The target is a bacterial universal stress protein. Its binding site combines an exposed hydrophobic stretch of helix with a nearby tryptophan-bearing loop and the strand that leads into it.

Target sequence: MGAVAGYLVVANETAESPELLSAVAEIHARDPRAEFLIVVPATPLNLLQQFEGTAKSARALAAQRAQSMRRHLEDRGIRVRSTRIGSWDPYVAIEAELAAEEYEAVVLSTLPPGVSRWLRMDLQSRIARRHPGMRIIHVVARSAPSESAEKTPR

The starting design is an 81-residue minibinder with two helices joined by a long loop.

Starting sequence: SLDEEIEELEYELMSMLERLDFYKEEDDEDYDEDVEYEDGAGPHYYYEDDESYKEDKKYFKKKMKRYKELLKIQEELKKAA

A model of the two together, with the target as the first chain:
């Protein structure tokens, strides 16, 4: 595998969003050399509940999301080269991957403006300042993935 | 501001929790082979011994108590608005 085009897919709550799955499928269709690496930051869903032991660990939750995204992409015929659980801080998680190898683009999946913590922390601009030539493909979920999906779809 | 204080404390707590959980995970046999683990970044990367770990865990618990207080204040201010 000489010349590959790696796409770093970064998501947490939006890992199963239709918008993200469609964006990845579009890249796959247009770039025959595309390989996808999924990184899910291990951000605690609820810091208090995780500390008190009443919720699944942040790393376990991130692993579950990464595998779910892989399954959805593979159901569409899209191979995922690997999945990784990153630091709770998405900037740190992304920098660790960008330091390890070169990527064609970062596919950054977020909740909408006003809801997204990642947009409030200015994640895109921080990445762009550190990596001026990096292509960032920003994908916004139109609605939050259902937090109750593990119970029932509504 | 209160919101800034809460955000700074959350960052500190998440960073501490990550280090504390990393120390616990050294003996985890359920490694995901696709998960990047650094050589030399085992439990001793942040803590030389169990006593240092326990001291940071106590400090973390104190910080969590403060965090709970700040969240309660924030909620009360939102109700007053």

The binder's first helix sets Tyr11, Met14 and Glu18 against target Trp88, with Glu18 hydrogen bonding to target Ser87 and the Trp88 backbone. Its second helix covers target Leu47, Leu48 and Phe51, and its Lys68 forms a salt bridge with target Glu52. All structures here are models, and every effect on binding is computed from them rather than measured. Each mutant is compared with the reference, the best design so far.

The first mutant, Glu33→Leu/Glu38→Arg/Tyr59→Glu, is expected to enhance affinity and becomes the reference. In the binder's loop, Glu38 has no lasting contact, whereas Arg38 forms a salt bridge with target Glu97 and rests against target Arg84 and Ala100. The new charge pair plausibly outweighs the cost of bringing two arginines together. Binder positions 33 and 59 make no steady contact before or after, though their swaps may still contribute.

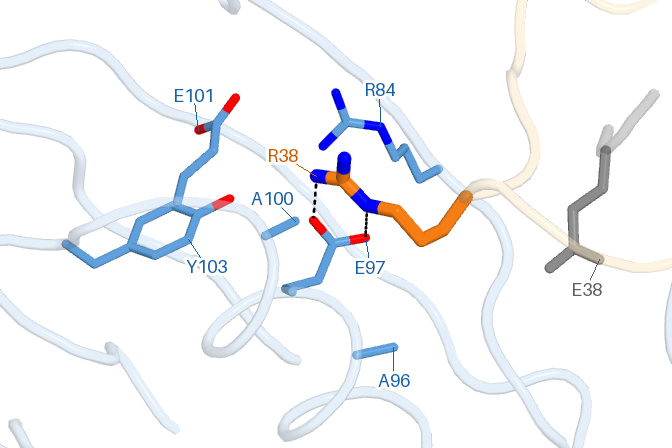
Glu38→Arg near target Arg84, Glu97 and Ala100, with the old binder laid onto the new pose, the old side chain gray, the new one orange and target residues blue. Only one of the repeated predictions is pictured each time, with dashes for its possible hydrogen bonds; some don't hold up in repeat predictions, and the text doesn't count them.

Met64→Phe/Lys68→Phe leaves predicted affinity about the same, so the reference stays. On the second helix, Phe64 keeps methionine's contacts with target Leu47 and Leu48 but not Phe51. Phe68 gives up lysine's packing on target Leu48 and its salt bridge to Glu52. Binder Leu17 and Leu20 now reach target Phe51, which may compensate.

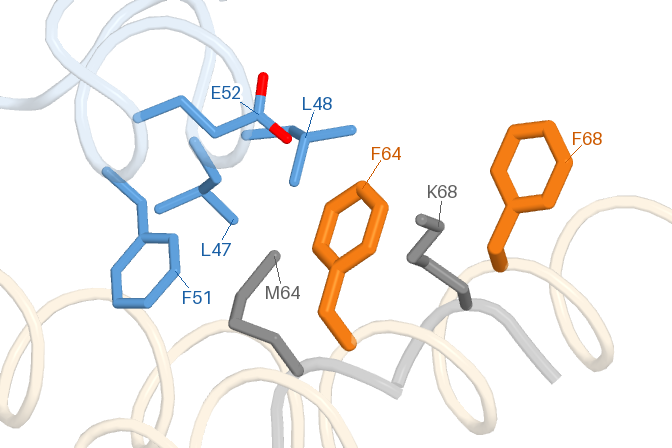
Met64→Phe/Lys68→Phe beside target Leu47, Leu48, Phe51 and Glu52.

Leu13→Pro/Leu17→Phe/Glu36→Gly is expected to reduce affinity and is dropped. In the reference, binder Leu13 touches target Leu47, and binder Leu17 touches target Pro44 and Gln50. The binder's Glu36 pairs its backbone with target Thr83 and Ile85 and its charge with Arg84. The mutant cannot be placed reliably, so its contacts are unknown. Proline may disrupt the first helix, and glycine may loosen the loop where it meets the target strand.

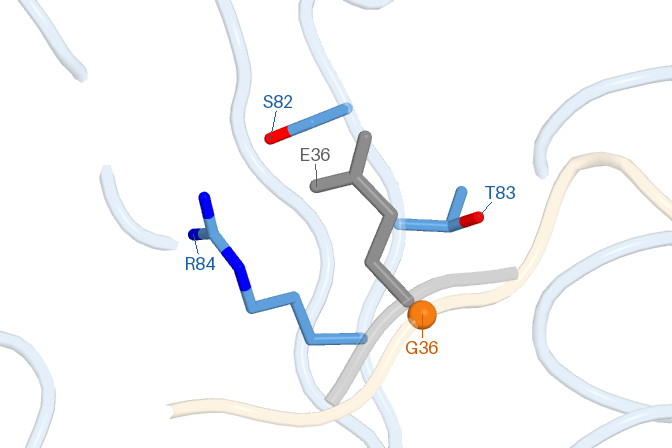
Glu36→Gly alongside target Ser82, Thr83 and Arg84.

With Met14→Leu/Ser15→Asn/Gly40→Pro, the prediction is enhanced affinity, and all three swaps carry forward. Leu14 packs against target Pro44, Leu47 and Trp88, just as methionine does. Asn15 retains serine's hydrogen bond to target Trp88 and adds packing against it. In the loop, Pro40 meets target Ser87 where glycine has no partner, and binder Arg38 gains a backbone hydrogen bond with target Ile85. Fuller coverage of the tryptophan and a stiffer loop could both help.

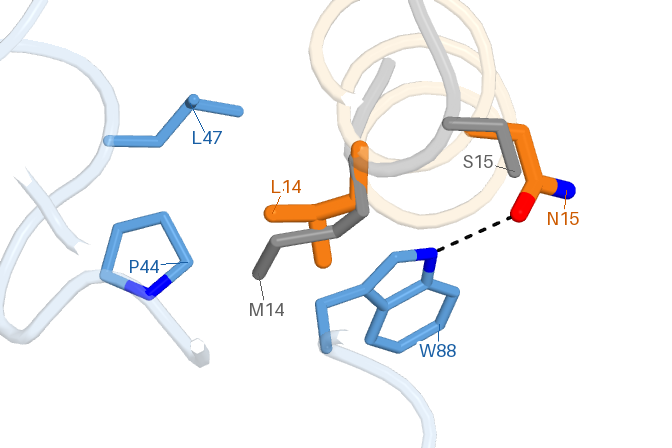
Met14→Leu/Ser15→Asn with target Pro44, Leu47 and Trp88.

Asp21→Glu/Phe22→Val/Asp34→Glu/Phe60→Tyr is expected to enhance affinity, making it the new reference. Binder Asp21 only grazes target Gln50 and Arg59, while Glu21, one carbon longer, hydrogen bonds to the first and lies against the second. Val22 brushes target Arg59, and Tyr60 preserves the contact with target Phe51. Glu34 trades a salt bridge to target Arg70 and a hydrogen bond to Thr83 for a light touch on Gln67. The longer reach of Glu21 is a plausible source of the gain, but that swap is not tested alone.

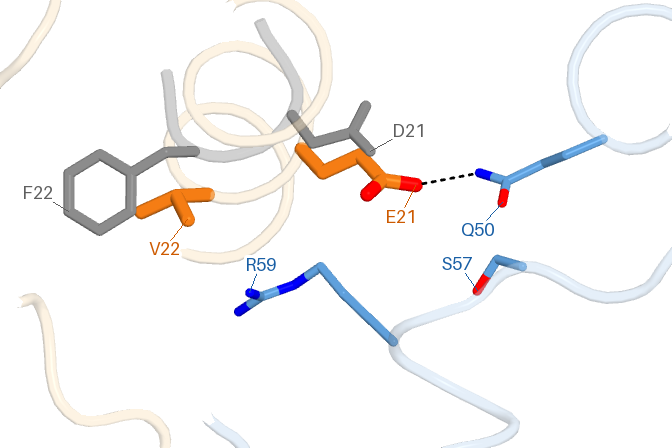
Asp21→Glu/Phe22→Val near target Gln50, Ser57 and Arg59.

Little change in affinity is expected from Leu33→Tyr/Val35→Lys/Glu36→Gln, which is not kept. Tyr33 loses leucine's contact with target Ala63. Binder Val35 nestles among target Ala63, Gln67, Thr83, Arg84 and Ile85, of which Lys35 keeps only Ile85. Gln36 loses both the salt bridge to target Arg84 and the backbone bond to Ile85. The contacts do not explain why these losses are tolerated.

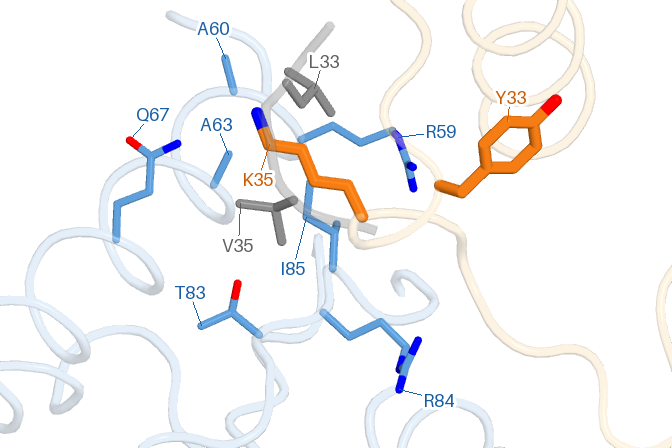
Leu33→Tyr/Val35→Lys with target Ala63, Gln67, Arg84 and Ile85.

The loop mutant Asp39→Ala/Tyr45→Asn is expected to enhance affinity and takes over as the reference. Neither original residue steadily touches the target; afterward, Ala39 just skims target Ala96 and Asn45 remains free. Binder Arg38 leaves target Ala100 but regains the backbone bond to target Ile85, which the previous reference lacks. The benefit may therefore be indirect, through the way the loop settles or the removal of a negative charge near target Glu97.

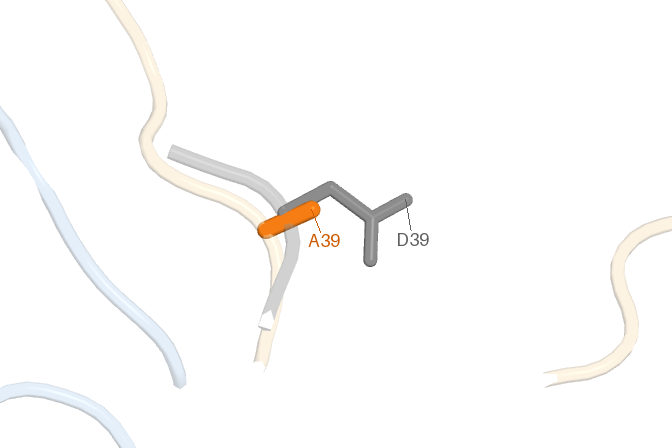
Asp39→Ala, with no target residue close enough to be drawn.

Leu13→Tyr/Glu18→Phe/Glu25→Ile is expected to reduce affinity sharply, and the reference stands. No dependable complex emerges, but the old contacts suggest reasons. Phenylalanine cannot reproduce the hydrogen bonds from binder Glu18 to target Ser87 and Trp88, and isoleucine cannot replace the salt bridge from binder Glu25 to target Arg59. Tyrosine may also be too bulky for the place of binder Leu13 against target Leu47.

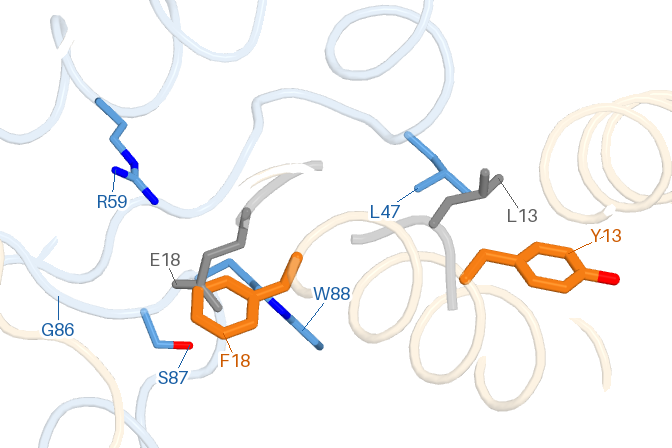
Leu13→Tyr/Glu18→Phe with target Leu47, Arg59, Ser87 and Trp88.

For Tyr11→Val/Val22→Glu/Lys68→Tyr, a large reduction in affinity is predicted, and the swaps are discarded. The mutant's position on the target is uncertain. In the reference, binder Tyr11 lies on target Trp88, Val22 skims target Arg59, and Lys68 engages target Leu48 and Glu52. Since an earlier mutant tolerates an aromatic residue at binder position 68, suspicion leans toward the loss of the Tyr11 ring, without clearing the other swaps.

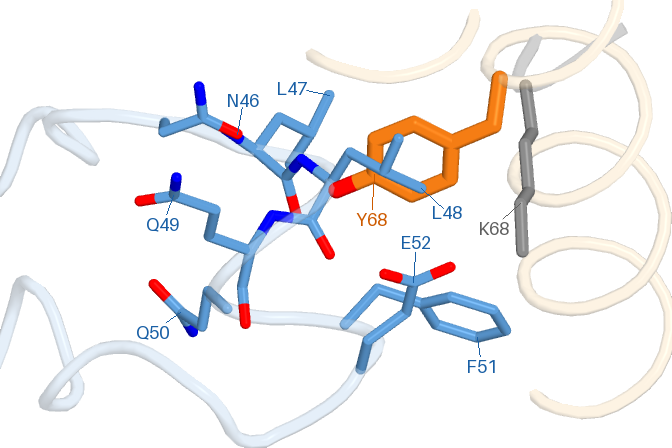
Lys68→Tyr near target Leu48, Phe51 and Glu52, with the mutant laid onto the earlier design's pose.

Glu18→Arg/Tyr37→Gln is expected to reduce affinity greatly and is set aside. It yields no trustworthy binding geometry. Arginine reverses the charge of binder Glu18 and offers hydrogen bond donors where target Ser87 and the Trp88 backbone appear to want an acceptor. Glutamine removes the ring that binder Tyr37 lays across target Arg59, Ile85 and Gly86. Both mutants lacking Glu18 fare very poorly, which suggests that it matters, though neither isolates it.

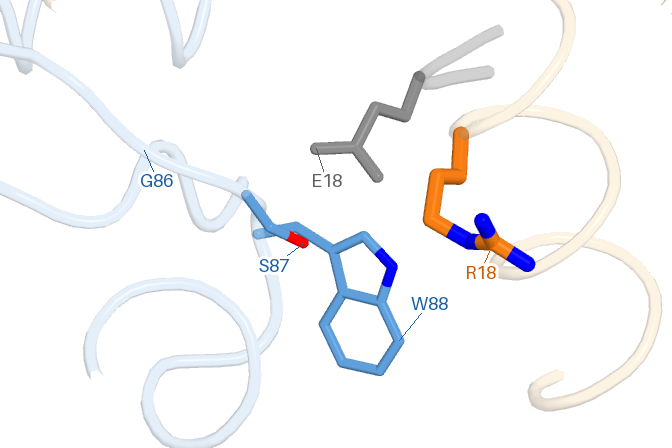
Glu18→Arg beside target Gly86, Ser87 and Trp88, with the mutant laid onto the earlier design's pose.

Predicted affinity holds roughly steady with Arg38→Gln/Met64→Trp/Tyr67→Phe, and the reference is unchanged. Gln38 keeps the backbone bond to target Ile85 and the packing on Ala96 and Glu97. It sheds both the attraction to target Glu97 and the repulsion from Arg84, which may partly cancel. On the second helix, Trp64 and Phe67 leave target Leu47, and both sit against Leu48 and Phe51. This hydrophobic patch seems to accept more than one packing arrangement.

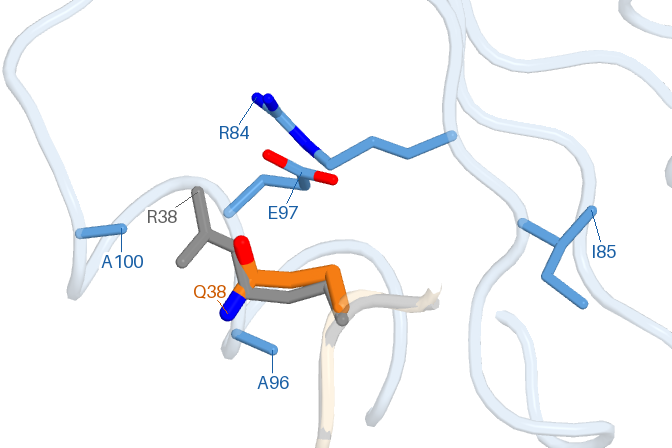
Arg38→Gln among target Arg84, Ile85, Ala96 and Glu97.

Glu8→Asp/Glu34→Asp/Tyr60→Phe is expected to make little difference to affinity and is not adopted. Binder position 8 stays out of contact. Asp34 merely brushes target Gln67, where Glu34 has a backbone hydrogen bond. Either ring at binder position 60 packs against target Phe51, so the tyrosine hydroxyl appears dispensable. Two of these swaps undo earlier ones, hinting that the earlier gain owes more to Glu21 or Val22.

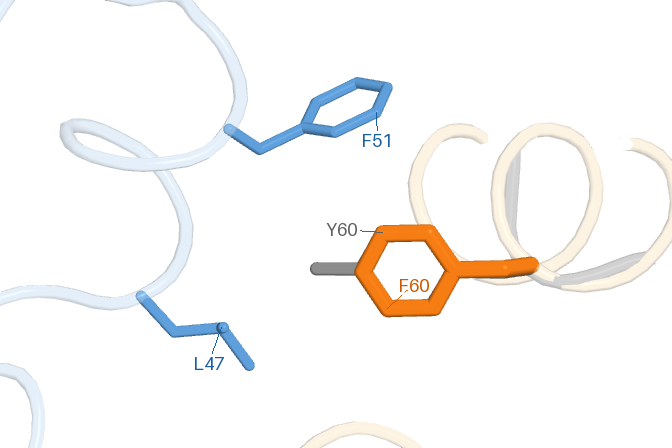
Tyr60→Phe next to target Leu47 and Phe51.

The mutant Glu34→Val/Tyr67→Asn brings a steep fall in expected affinity and goes no further. In the reference, binder Glu34 hydrogen bonds with target Gln67, and binder Tyr67 covers target Leu47; the mutant has no reliably modelled interface to compare. Small, polar asparagine is probably a poor partner for a hydrophobic patch that accepts tyrosine or phenylalanine. Branched valine could also distort the loop at a position where either acidic residue serves.

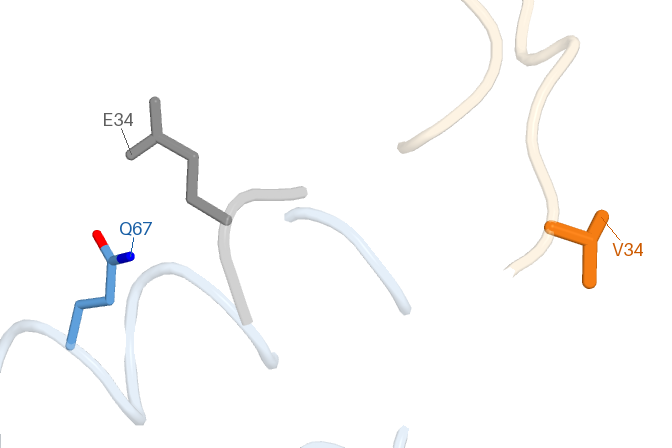
Glu34→Val by target Gln67, with the mutant laid onto the earlier design's pose.

Tyr37→Met/Arg38→Glu is expected to reduce affinity, so the reference remains. Met37 makes only glancing contact with target Arg59 and Ile85, where tyrosine packs against both. Glu38 loses the backbone bond to target Ile85 and confronts Glu97 with a like charge in place of a salt bridge. Thinner packing and charge repulsion are both likely contributors.

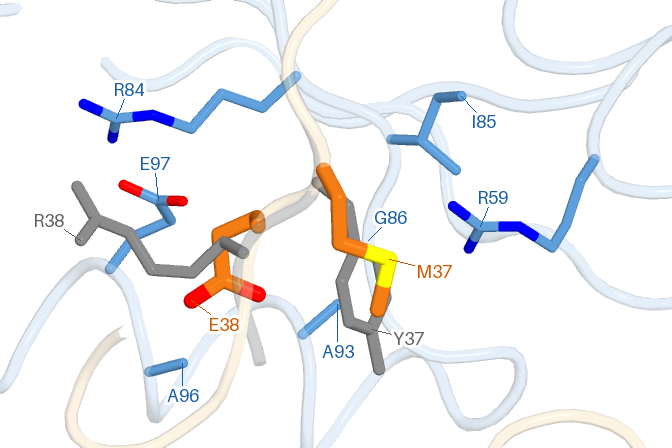
Tyr37→Met/Arg38→Glu with target Arg59, Arg84, Ile85 and Glu97.

With Glu36→Leu/Lys61→Val, affinity is predicted to fall, and neither swap is kept. Val61 still touches target Phe51, as lysine does. Leu36 stays against target Arg84 but loses the salt bridge to it and the backbone bond to Ile85. The Gln36 mutant loses those too without a net penalty, so they cannot be the whole explanation. Binder position 36 may prefer a polar side chain, or valine may weaken the second helix.

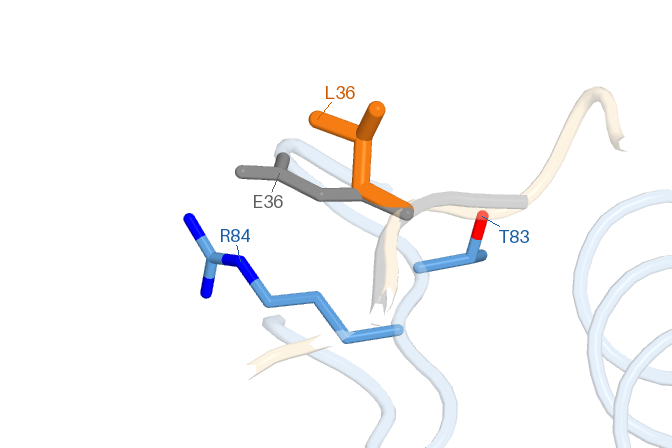
Glu36→Leu beside target Thr83 and Arg84.

Leu33→Asn/Arg38→Lys/Pro40→Ala/Leu71→Ile is expected to reduce affinity and is passed over. Asn33 loses leucine's packing on target Arg59 and Ala60, and Ala40 scarcely reaches target Val92, on which proline rests. Lys38 keeps the backbone bond to target Ile85 and stays near the positive Arg84, but lacks the compensating salt bridge to Glu97. Ile71 sits more firmly on target Leu48 than leucine does, apparently too little to offset the losses in the loop.

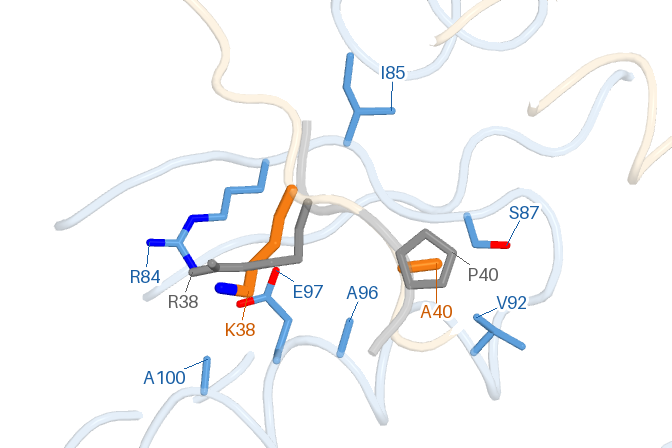
Arg38→Lys/Pro40→Ala among target Arg84, Ile85, Val92, Ala96 and Glu97.

Glu29→Pro/Asp32→Lys is expected to enhance affinity and becomes the reference. Neither loop position has a lasting target contact before or after, although binder Glu21 gains a hydrogen bond to target Ser57. Any benefit is probably indirect: proline may restrict the loop's motion, and replacing two acidic residues may ease repulsion within a very negative stretch of the binder.

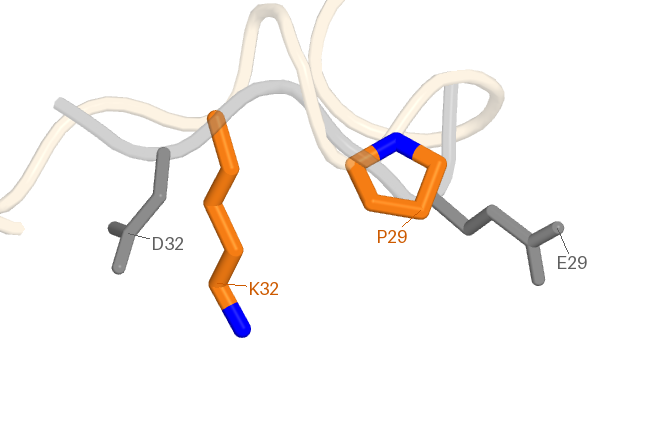
Glu29→Pro/Asp32→Lys, with no target residue near enough to be shown.

This mutant is the best design overall, with a confidently modelled interface and a large expected gain in affinity over the start.

Final sequence: SLDEEIEELEYELLNMLERLEVYKEEDDPDYKLEVEYRAPAGPHNYYEDDESYKEDKKEYKKKMKRYKELLKIQEELKKAA

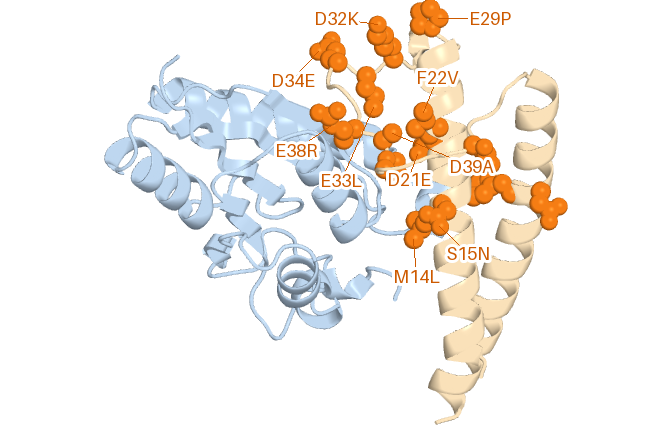
The whole final complex, with the target pale blue, the binder pale orange and the side chains that differ from the start as orange spheres.

The predictions favor a binder that engages this target with both helices and the loop between them. On the first helix, they favor aromatic Tyr11, hydrophobic Leu14 and hydrogen-bonding Asn15 around target Trp88, with Glu18 accepting hydrogen bonds from the same target loop. Long acidic side chains at binder positions 21 and 25 suit the polar group of target Gln50, Ser57 and Arg59. Binder Leu13 and large hydrophobic or aromatic residues at 60, 64 and 67 cover target Leu47, Leu48 and Phe51, with some latitude in the second helix.

In the binder's loop, the predictions favor backbone pairing with target Ile85, supported by Leu33, an acidic residue at 34, a polar one at 36, a ring at 37 and proline at 40. Arginine at 38 complements target Glu97, though glutamine appears tolerable. They disfavor replacing binder Glu18, shrinking the rings at 11, 37 or 67, putting proline within the first helix, or facing target Glu97 with another acid. Because every mutant combines swaps, each of these preferences remains an inference.